Interviewer: The target is a DUF6881 domain-containing protein from Actinomycetes: MKYIKVLWKHDFENEPVLIYSEIGDDGYESRKVEVYRDGRHDFADEGGSSSGSTVLGEKPVPDLQSIADQGEFSPELIDLEEFERVWSRAHR

The starting nanobody, numbered sequentially along its chain, is: QLQLVESGGGLVQAGGSMRLSCAASRNIYTKYMGWHRQAPGKQRELVAKIFTEDTYYADSVKGRFTISRDNTKNTVYLQMNSLKVEDTAVYYCAALRKKDMTWYWGQGTQVTVSS

In silico complex, binder last:
């Protein structure tokens, strides 16, 4: 299991600014939280539970360098504890 | 297959106008589409992008270029007016598939502005 946090730099009002992903050993997301400018947290998991418009990716998550090369994304590795705090926030 | 196909490039006189089109396959999420360009010997740069009805333009093209989208055709357009020699570049259509955090790119179309 790997955990990442991606800052998405943009000026759009109704798109997430932070994307947190739990990534399995096969490279696919198993859990995701999208955080919006107003503090809303939307989530998705591989069991099909979700809130808002958040969905898991259908492809392996790109490596961090490939994400960073796109300029508007700023990825970093995080630990399970940080992911779980955000996951819990999305569920209240 | 996720594909973007540009069309509309060519040779044009300075001060002239040209319209580029980019058709996306149905599997590409079209909310985030844009145009980039790469002049000889330079890095690729953002020209314009569109999300729903929000647009962004590089300072060098503001007031001259207009991006628009037809969601029913999954197509984005770039109207280029008052073209300058400095606008000479290969223009690439790009689309972001948000759920994959991945930009998809077209093959590019050449725009050449002659003085």
């Amino acid at each position: 299991m790997k955990y990442i946090k991606v800052l998405w730099k943009h000026d759009f009002e109704n798109e997430p600014v932070l994307i947190y992903s739990e990534i399995g050993d096969d490279g696919y997301e198993s859990r995701k939280v999208e955080v919006y400018r107003d503090g809303r947290h939307d989530f998705a998991d591989e069991g099909g539970s979700s809130s808002g418009s958040t969905v898991l990716g259908e492809k392996p998550v790109p490596d961090l360098q490939s994400i960073a090369d796109q300029g508007e994304f700023s990825p970093e590795l995080i630990d399970l504890e940080e992911f779980e705090r955000v996951w819990s926030r999305a569920h209240r | 297959q996720l594909q973007l196909v540009e069309s509309g490039g060519g040779l044009v006189q300075a001060g002239g106008s040209m319209r580029l089109s980019c058709a996306a396959s149905r599997n590409i999420y079209t909310k985030y589409m844009g145009w980039h360009r790469q002049a000889p010997g330079k890095q690729r740069e953002l020209v314009a992008k569109i999300f729903t009805e929000d647009t962004y333009y590089a300072d060098s093209v503001k007031g001259r270029f207009t991006i628009s989208r037809d969601n029913t055709k999954n197509t984005v357009y770039l109207q280029m007016n008052s073209l300058k020699v400095e606008d000479t570049a290969v223009y690439y259509c790009a689309a972001l598939r948000k759920k994959d955090m991945t930009w998809y790119w077209g093959q590019g179309t050449q725009v050449t502005v002659s003085s």

Designer: Every structure and binding effect here is computed, not measured.

Interviewer: What does the binder mutation F51R do?

Designer: Predicted affinity is far lower. Phe51 in CDR2 rests against the target's Phe12 and Glu15. Arginine might seem to suit that glutamate, but no reliable pose emerges, suggesting that nonpolar packing matters more here.

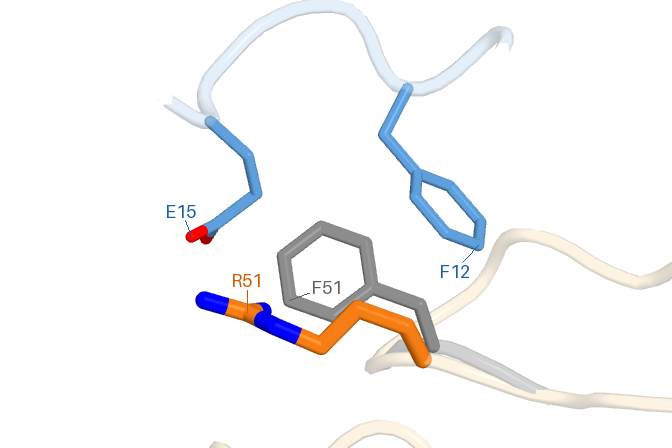
F51R laid onto the earlier pose, with the old side chain gray, the new one orange, and target Phe12 and Glu15 blue. Here and below, any dashes link polar atoms that lie close in one sampled model; some don't hold up in repeat predictions, and the text doesn't count them.

Interviewer: And M101Q, in CDR3?

Designer: It underperforms in silico. Met101 lies against the target's Val6 and Ile19, while the glutamine candidate cannot be placed with confidence. A polar amide probably suits that greasy patch poorly.

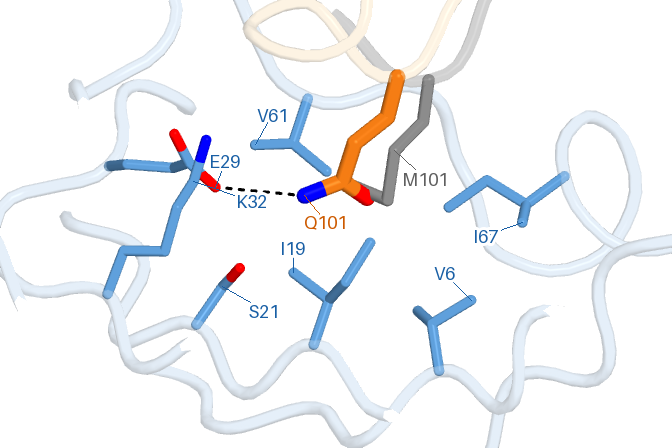
M101Q near target Val6, Ile19, Val61 and Ile67.

Interviewer: What about its neighbour, T102R?

Designer: The predicted effect is positive, making this the best design so far. Threonine only grazes the target's Pro62 and Gln70, and arginine just adds a brush with Pro60, so the contacts don't explain the gain.

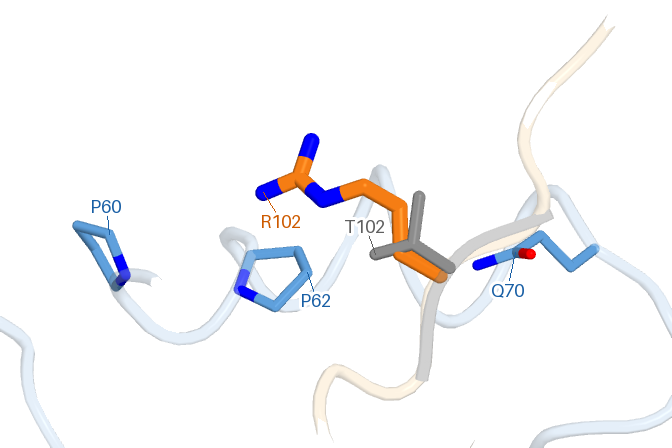
T102R beside target Pro60, Pro62 and Gln70.

Interviewer: With Arg102 carried forward, how does M101L fare?

Designer: Predicted affinity is about the same, so methionine stays. Leucine keeps the backbone hydrogen bond to the target's Gln70 and trades Val6 and Ile19 for Phe73, apparently an even exchange of hydrophobic contacts.

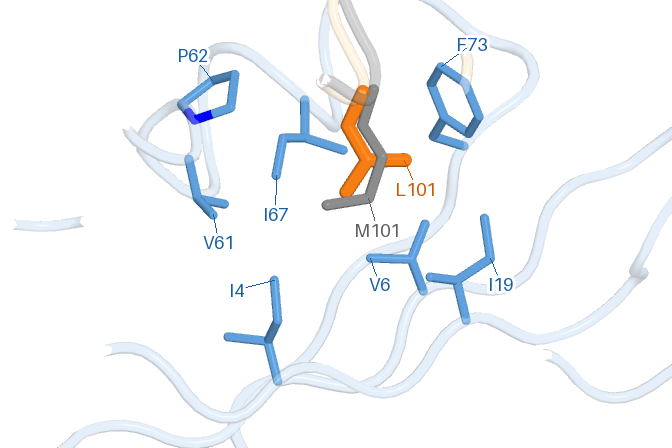
M101L among target Val6, Ile19 and Phe73.

Interviewer: What happens with Y32H, in CDR1?

Designer: It brings a predicted loss. Like tyrosine, histidine hydrogen-bonds to the target's Glu15, and it also touches Trp8 and Phe12. The contacts offer no clear reason for the decline.

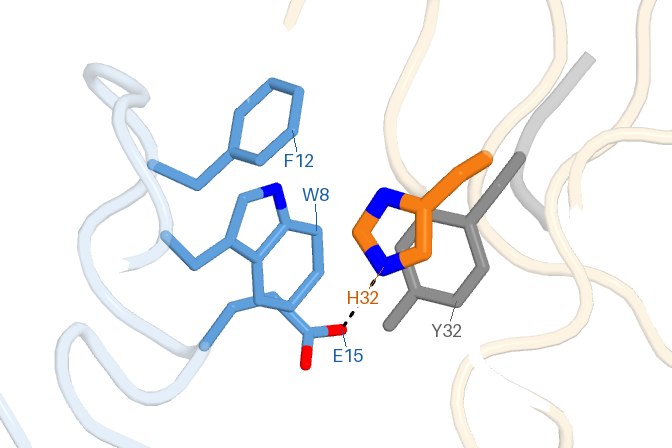
Y32H with target Trp8, Phe12 and Glu15.

Interviewer: And Y32E, F51I and D54E together?

Designer: That candidate underperforms in silico. The original residues cover the target's Trp8, Phe12 and Glu15, and their replacements yield no dependable pose. Added negative charge near Glu15 could contribute, but no single mutation can be blamed.

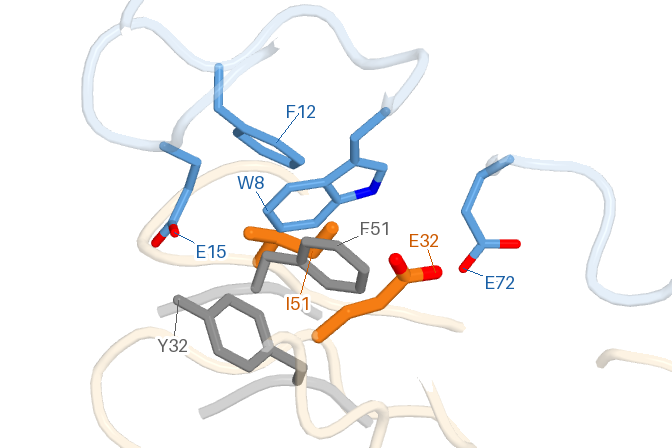
Y32E and F51I near target Trp8, Phe12, Glu15 and Glu72.

Interviewer: How about F51I, Y56K and M101L?

Designer: Predicted affinity is higher, and all three are carried forward. In CDR2, Ile51 meets the target's Phe12 and Glu15, where phenylalanine met Trp8 and Phe12. Lys56 reaches the target's Asp11 and Phe12, whereas tyrosine had no steady partner, and Leu101 again settles on Phe73. The binder's Lys49 also gains a salt bridge to Glu72. Lysine plausibly suits the acidic loop around Asp11, though the credit cannot be divided.

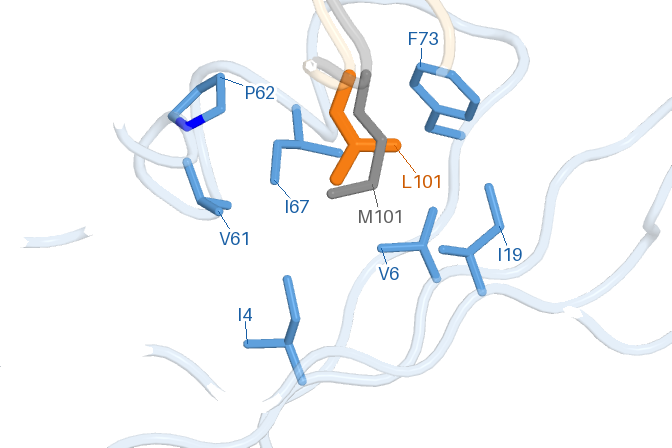
M101L with target Val6, Ile19 and Phe73.

Interviewer: What do L96W, R97S and D100T do to CDR3?

Designer: They cause a large predicted loss, and the pose shifts. Trp96 lacks leucine's contact with the target's Trp8, Ser97 gives up the salt bridge to Glu58, and Thr100 loses aspartate's hydrogen bonds to the backbone of Glu58 and Lys59. Extra bulk, lost polar anchors or both may unseat the loop.

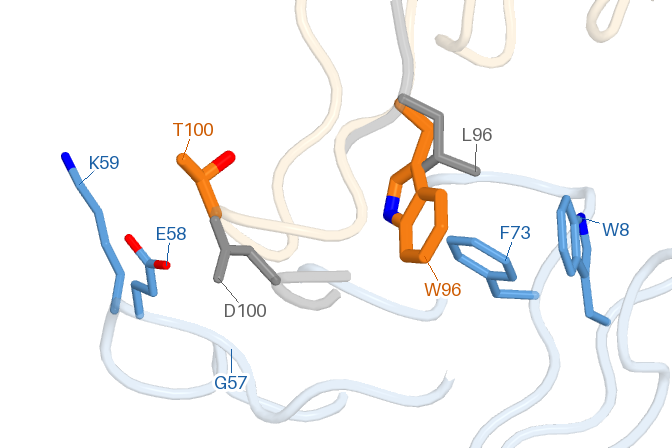
D100T and L96W near target Trp8, Glu58, Lys59 and Phe73.

Interviewer: And D54R, in CDR2?

Designer: The predicted effect is negative. Asp54 leans on the target's Phe12, while arginine finds no lasting contact. The binder's Lys56 gains a salt bridge to Asp11 but leaves Phe12, and its Lys49 loses the bridge to Glu72. Uncovering Phe12 may be the cost.

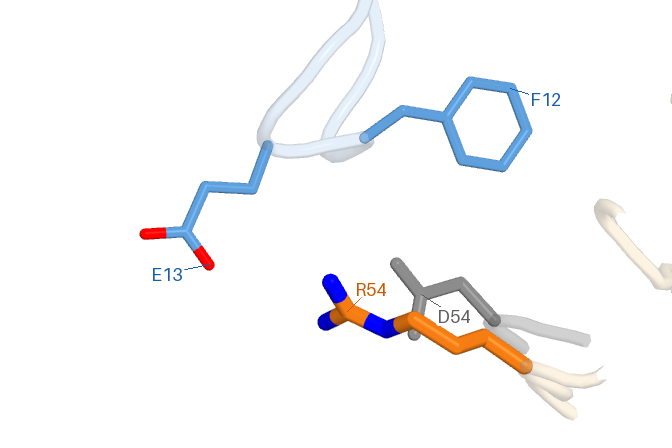
D54R beside target Phe12 and Glu13.

Interviewer: What comes of K56R, L101V and Y104E?

Designer: Predicted affinity is much lower, with no trustworthy pose. Beforehand, Lys56 touches the target's Asp11 and Phe12, Leu101 touches Phe73, and Tyr104 skims Lys59. Valine may be too short for its patch, but the three effects are entangled.

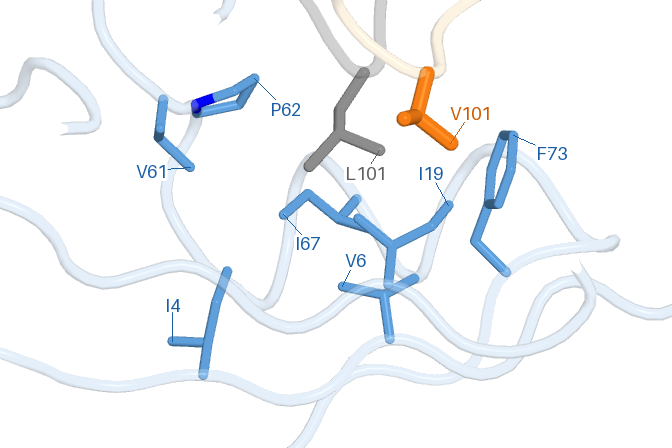
L101V among target Val6, Ile19, Ile67 and Phe73.

Interviewer: What does Y32E do alone?

Designer: It underperforms in silico. Tyrosine packs against the target's Trp8 and hydrogen-bonds to Glu15. Glutamate exchanges those contacts for Phe12 and sits near the target's Glu72, where like charges probably repel.

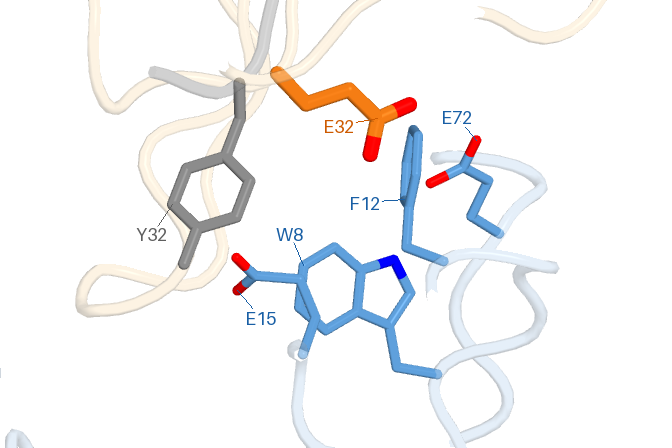
Y32E with target Trp8, Phe12, Glu15 and Glu72.

Interviewer: And Y32E combined with L101E and R102E?

Designer: The predicted loss is large, and no convincing pose remains. In the best design so far, Leu101 sits on the target's Phe73, while Arg102 now lies along Lys59 and Pro62 and hydrogen-bonds to the Pro60 backbone. Glutamates would likely spoil both arrangements while adding negative charge against an acidic target.

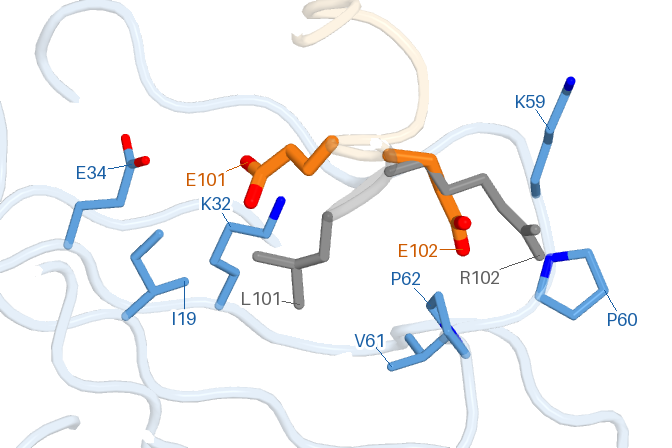
L101E and R102E laid onto the earlier pose, near target Ile19, Lys59, Pro60 and Pro62.

Interviewer: How does K99T fare?

Designer: Predicted affinity is lower. Lys99 in CDR3 stretches along the target's Val55, Gly57 and Glu58, forming a salt bridge with Glu58 and a backbone hydrogen bond to Lys32. Threonine, short and uncharged, hardly reaches that surface. The binder's Asp100 and Arg102 lose hydrogen bonds too, so lysine may steady the whole loop.

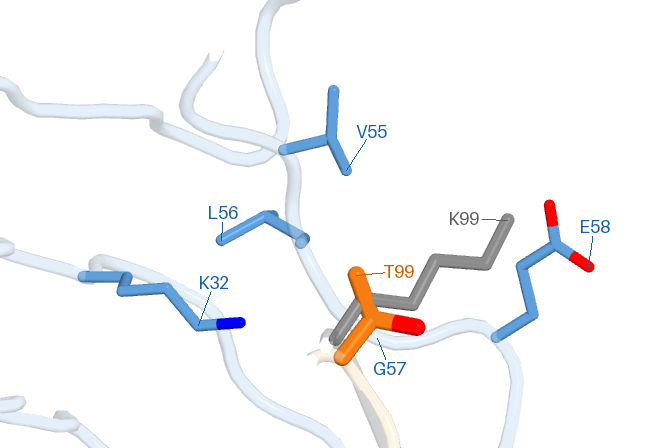
K99T near target Lys32, Val55, Gly57 and Glu58.

Interviewer: What about Y32E, R97D and W103T?

Designer: This candidate outperforms by a wide margin in silico and becomes the best design so far. Trp103 in CDR3 spreads over the target's Gln70, Glu72 and Phe73, whereas the smaller threonine hydrogen-bonds to Gln70 through both side chain and backbone. The binder's Leu101 gains Val6 and Ile67, perhaps because the loop can sit closer. Yet Asp97 loses arginine's salt bridge to the target's Glu58, and Glu32 still lies near Glu72. Since Y32E alone is unfavorable, the gain presumably comes from the other mutations or from the combination.

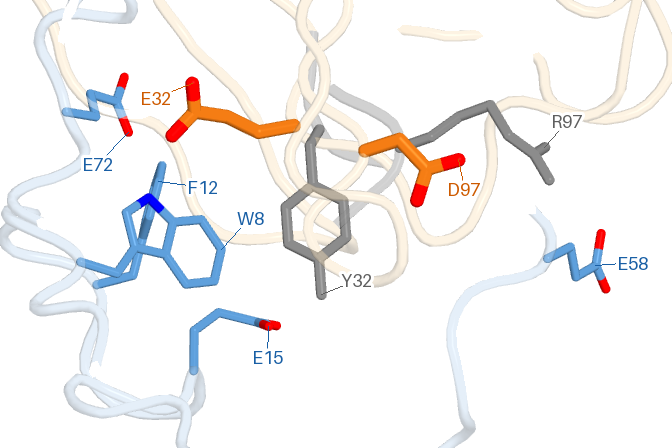
Y32E and R97D with target Phe12, Glu15, Glu58 and Glu72.

Interviewer: From there, what do L96Y, K99N and T103I do?

Designer: The predicted effect is strongly negative. Tyr96 keeps the target's Glu72 but loses Trp8 and Phe73, Asn99 only skims the stretch that lysine occupied, and Ile103 cannot make threonine's side-chain hydrogen bond to Gln70. Each could contribute.

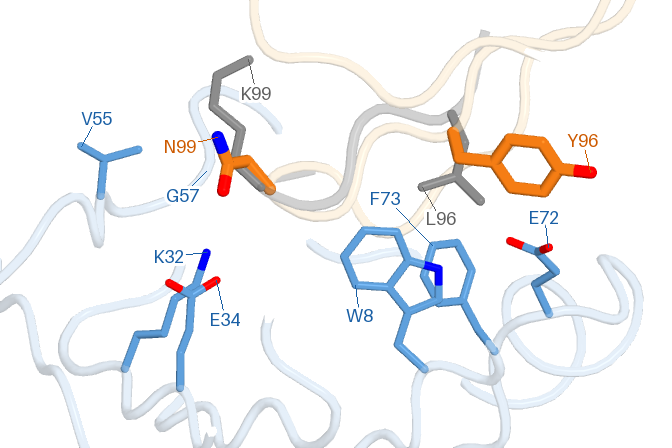
K99N and L96Y near target Trp8, Val55, Gly57, Glu72 and Phe73.

Interviewer: And T103I by itself?

Designer: It gives a predicted loss. Isoleucine preserves the packing and backbone hydrogen bond with the target's Gln70 but has no hydroxyl, which suggests that threonine's side-chain bond matters. The binder's Lys49 also loses its salt bridge to Glu72.

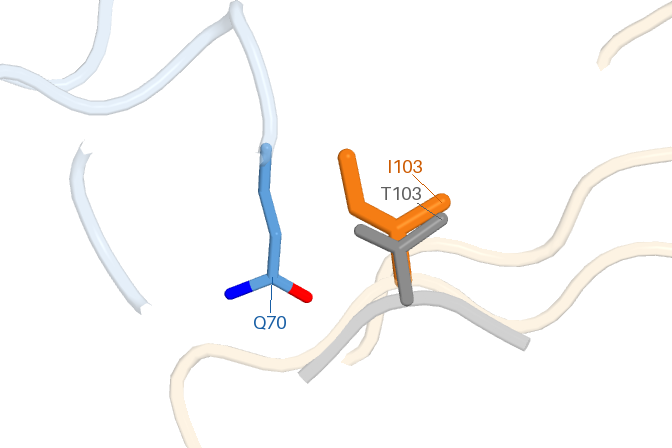
T103I beside target Gln70.

Interviewer: How do E32F, L101I and T103D fare?

Designer: Together they underperform in silico. Phe32 adds contact with the target's Trp8 and Glu15, but Ile101 loses Val6, and Asp103 lacks the side-chain hydrogen bond to Gln70. Those CDR3 losses may outweigh the new aromatic packing.

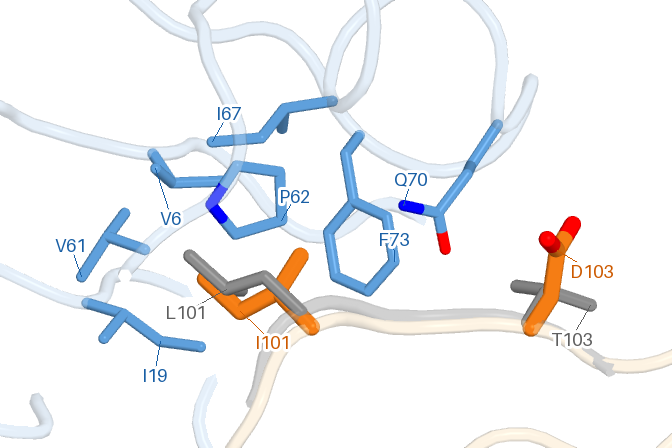
L101I and T103D with target Val6, Ile67, Gln70 and Phe73.

Interviewer: What does L101F do?

Designer: The predicted effect is roughly neutral, so leucine stays. Phenylalanine keeps leucine's contacts and adds the target's Ile19, Val61 and Pro62. The patch seems to accept a larger hydrophobic group without rewarding it.

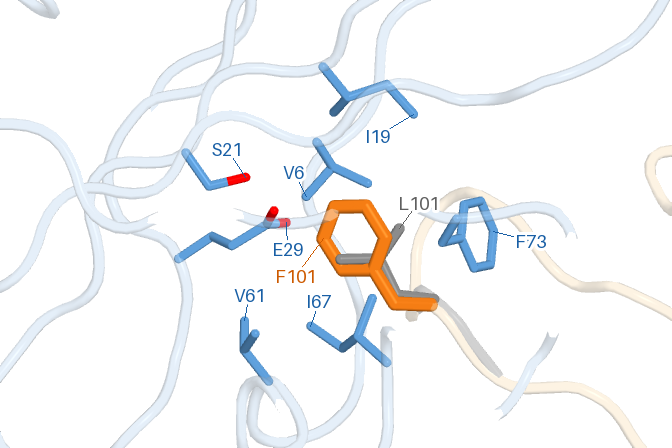
L101F among target Val6, Ile19, Val61, Ile67 and Phe73.

Interviewer: And L96I?

Designer: Predicted affinity is essentially unchanged, and the mutation is not kept. Isoleucine holds the target's Glu72 and Phe73 but lets go of Trp8, while the binder's Lys49 gains a salt bridge to Asp11. A similarly sized nonpolar residue appears to serve equally well.

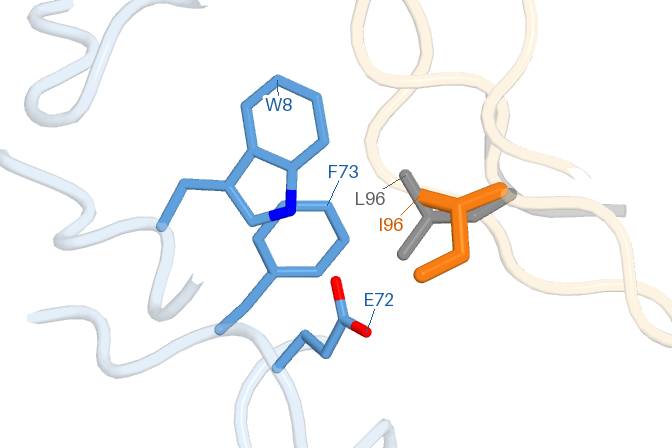
L96I with target Trp8, Glu72 and Phe73.

Interviewer: Which design is best overall?

Designer: The one carrying Y32E, F51I, Y56K, R97D, M101L, T102R and W103T. Its interface is modelled with confidence, and its predicted affinity is far higher than the starting nanobody's: QLQLVESGGGLVQAGGSMRLSCAASRNIYTKEMGWHRQAPGKQRELVAKIITEDTKYADSVKGRFTISRDNTKNTVYLQMNSLKVEDTAVYYCAALDKKDLRTYWGQGTQVTVSS

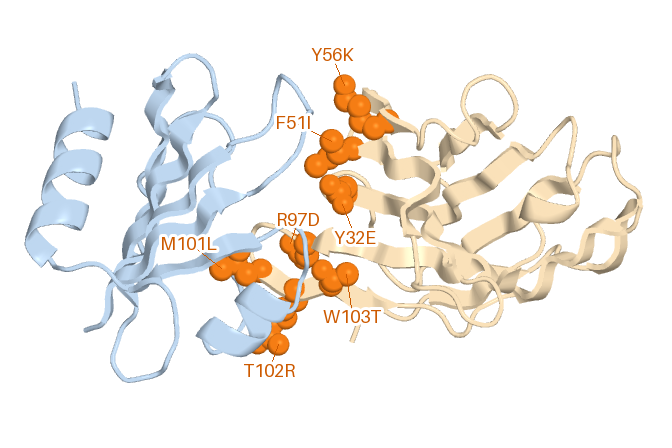
The final complex, with the target pale blue, the binder pale orange and the side chains that differ from the start as orange spheres.

Interviewer: What does this target want from a binder?

Designer: The predictions favor a CDR3 that combines hydrophobic packing with well-placed polar groups. Binder position 101 takes leucine, methionine or phenylalanine against the target's patch around Val6, Ile67 and Phe73, and position 96 takes leucine or isoleucine beside Phe73. Around them, the favored design lays a long Lys99 along the target's Val55 to Glu58, and uses Asp100 and Arg102 to hydrogen-bond to the target backbone from Glu58 to Pro60. Threonine at 103 offers its hydroxyl to the target's Gln70. In CDR2, the binder's Lys49, Ile51, Asp54 and Lys56 gather around the target's Phe12.

The predictions disfavor polar or charged residues at binder position 101, short ones at 99, loss of the hydroxyl at 103 and, less certainly, aromatics at 96. Glu32 is present in the best design without evidence that it helps by itself. Although the target is acidic, arginine at 51 or 54 lowers predicted affinity, so positive charge seems useful only where the side chain also fits.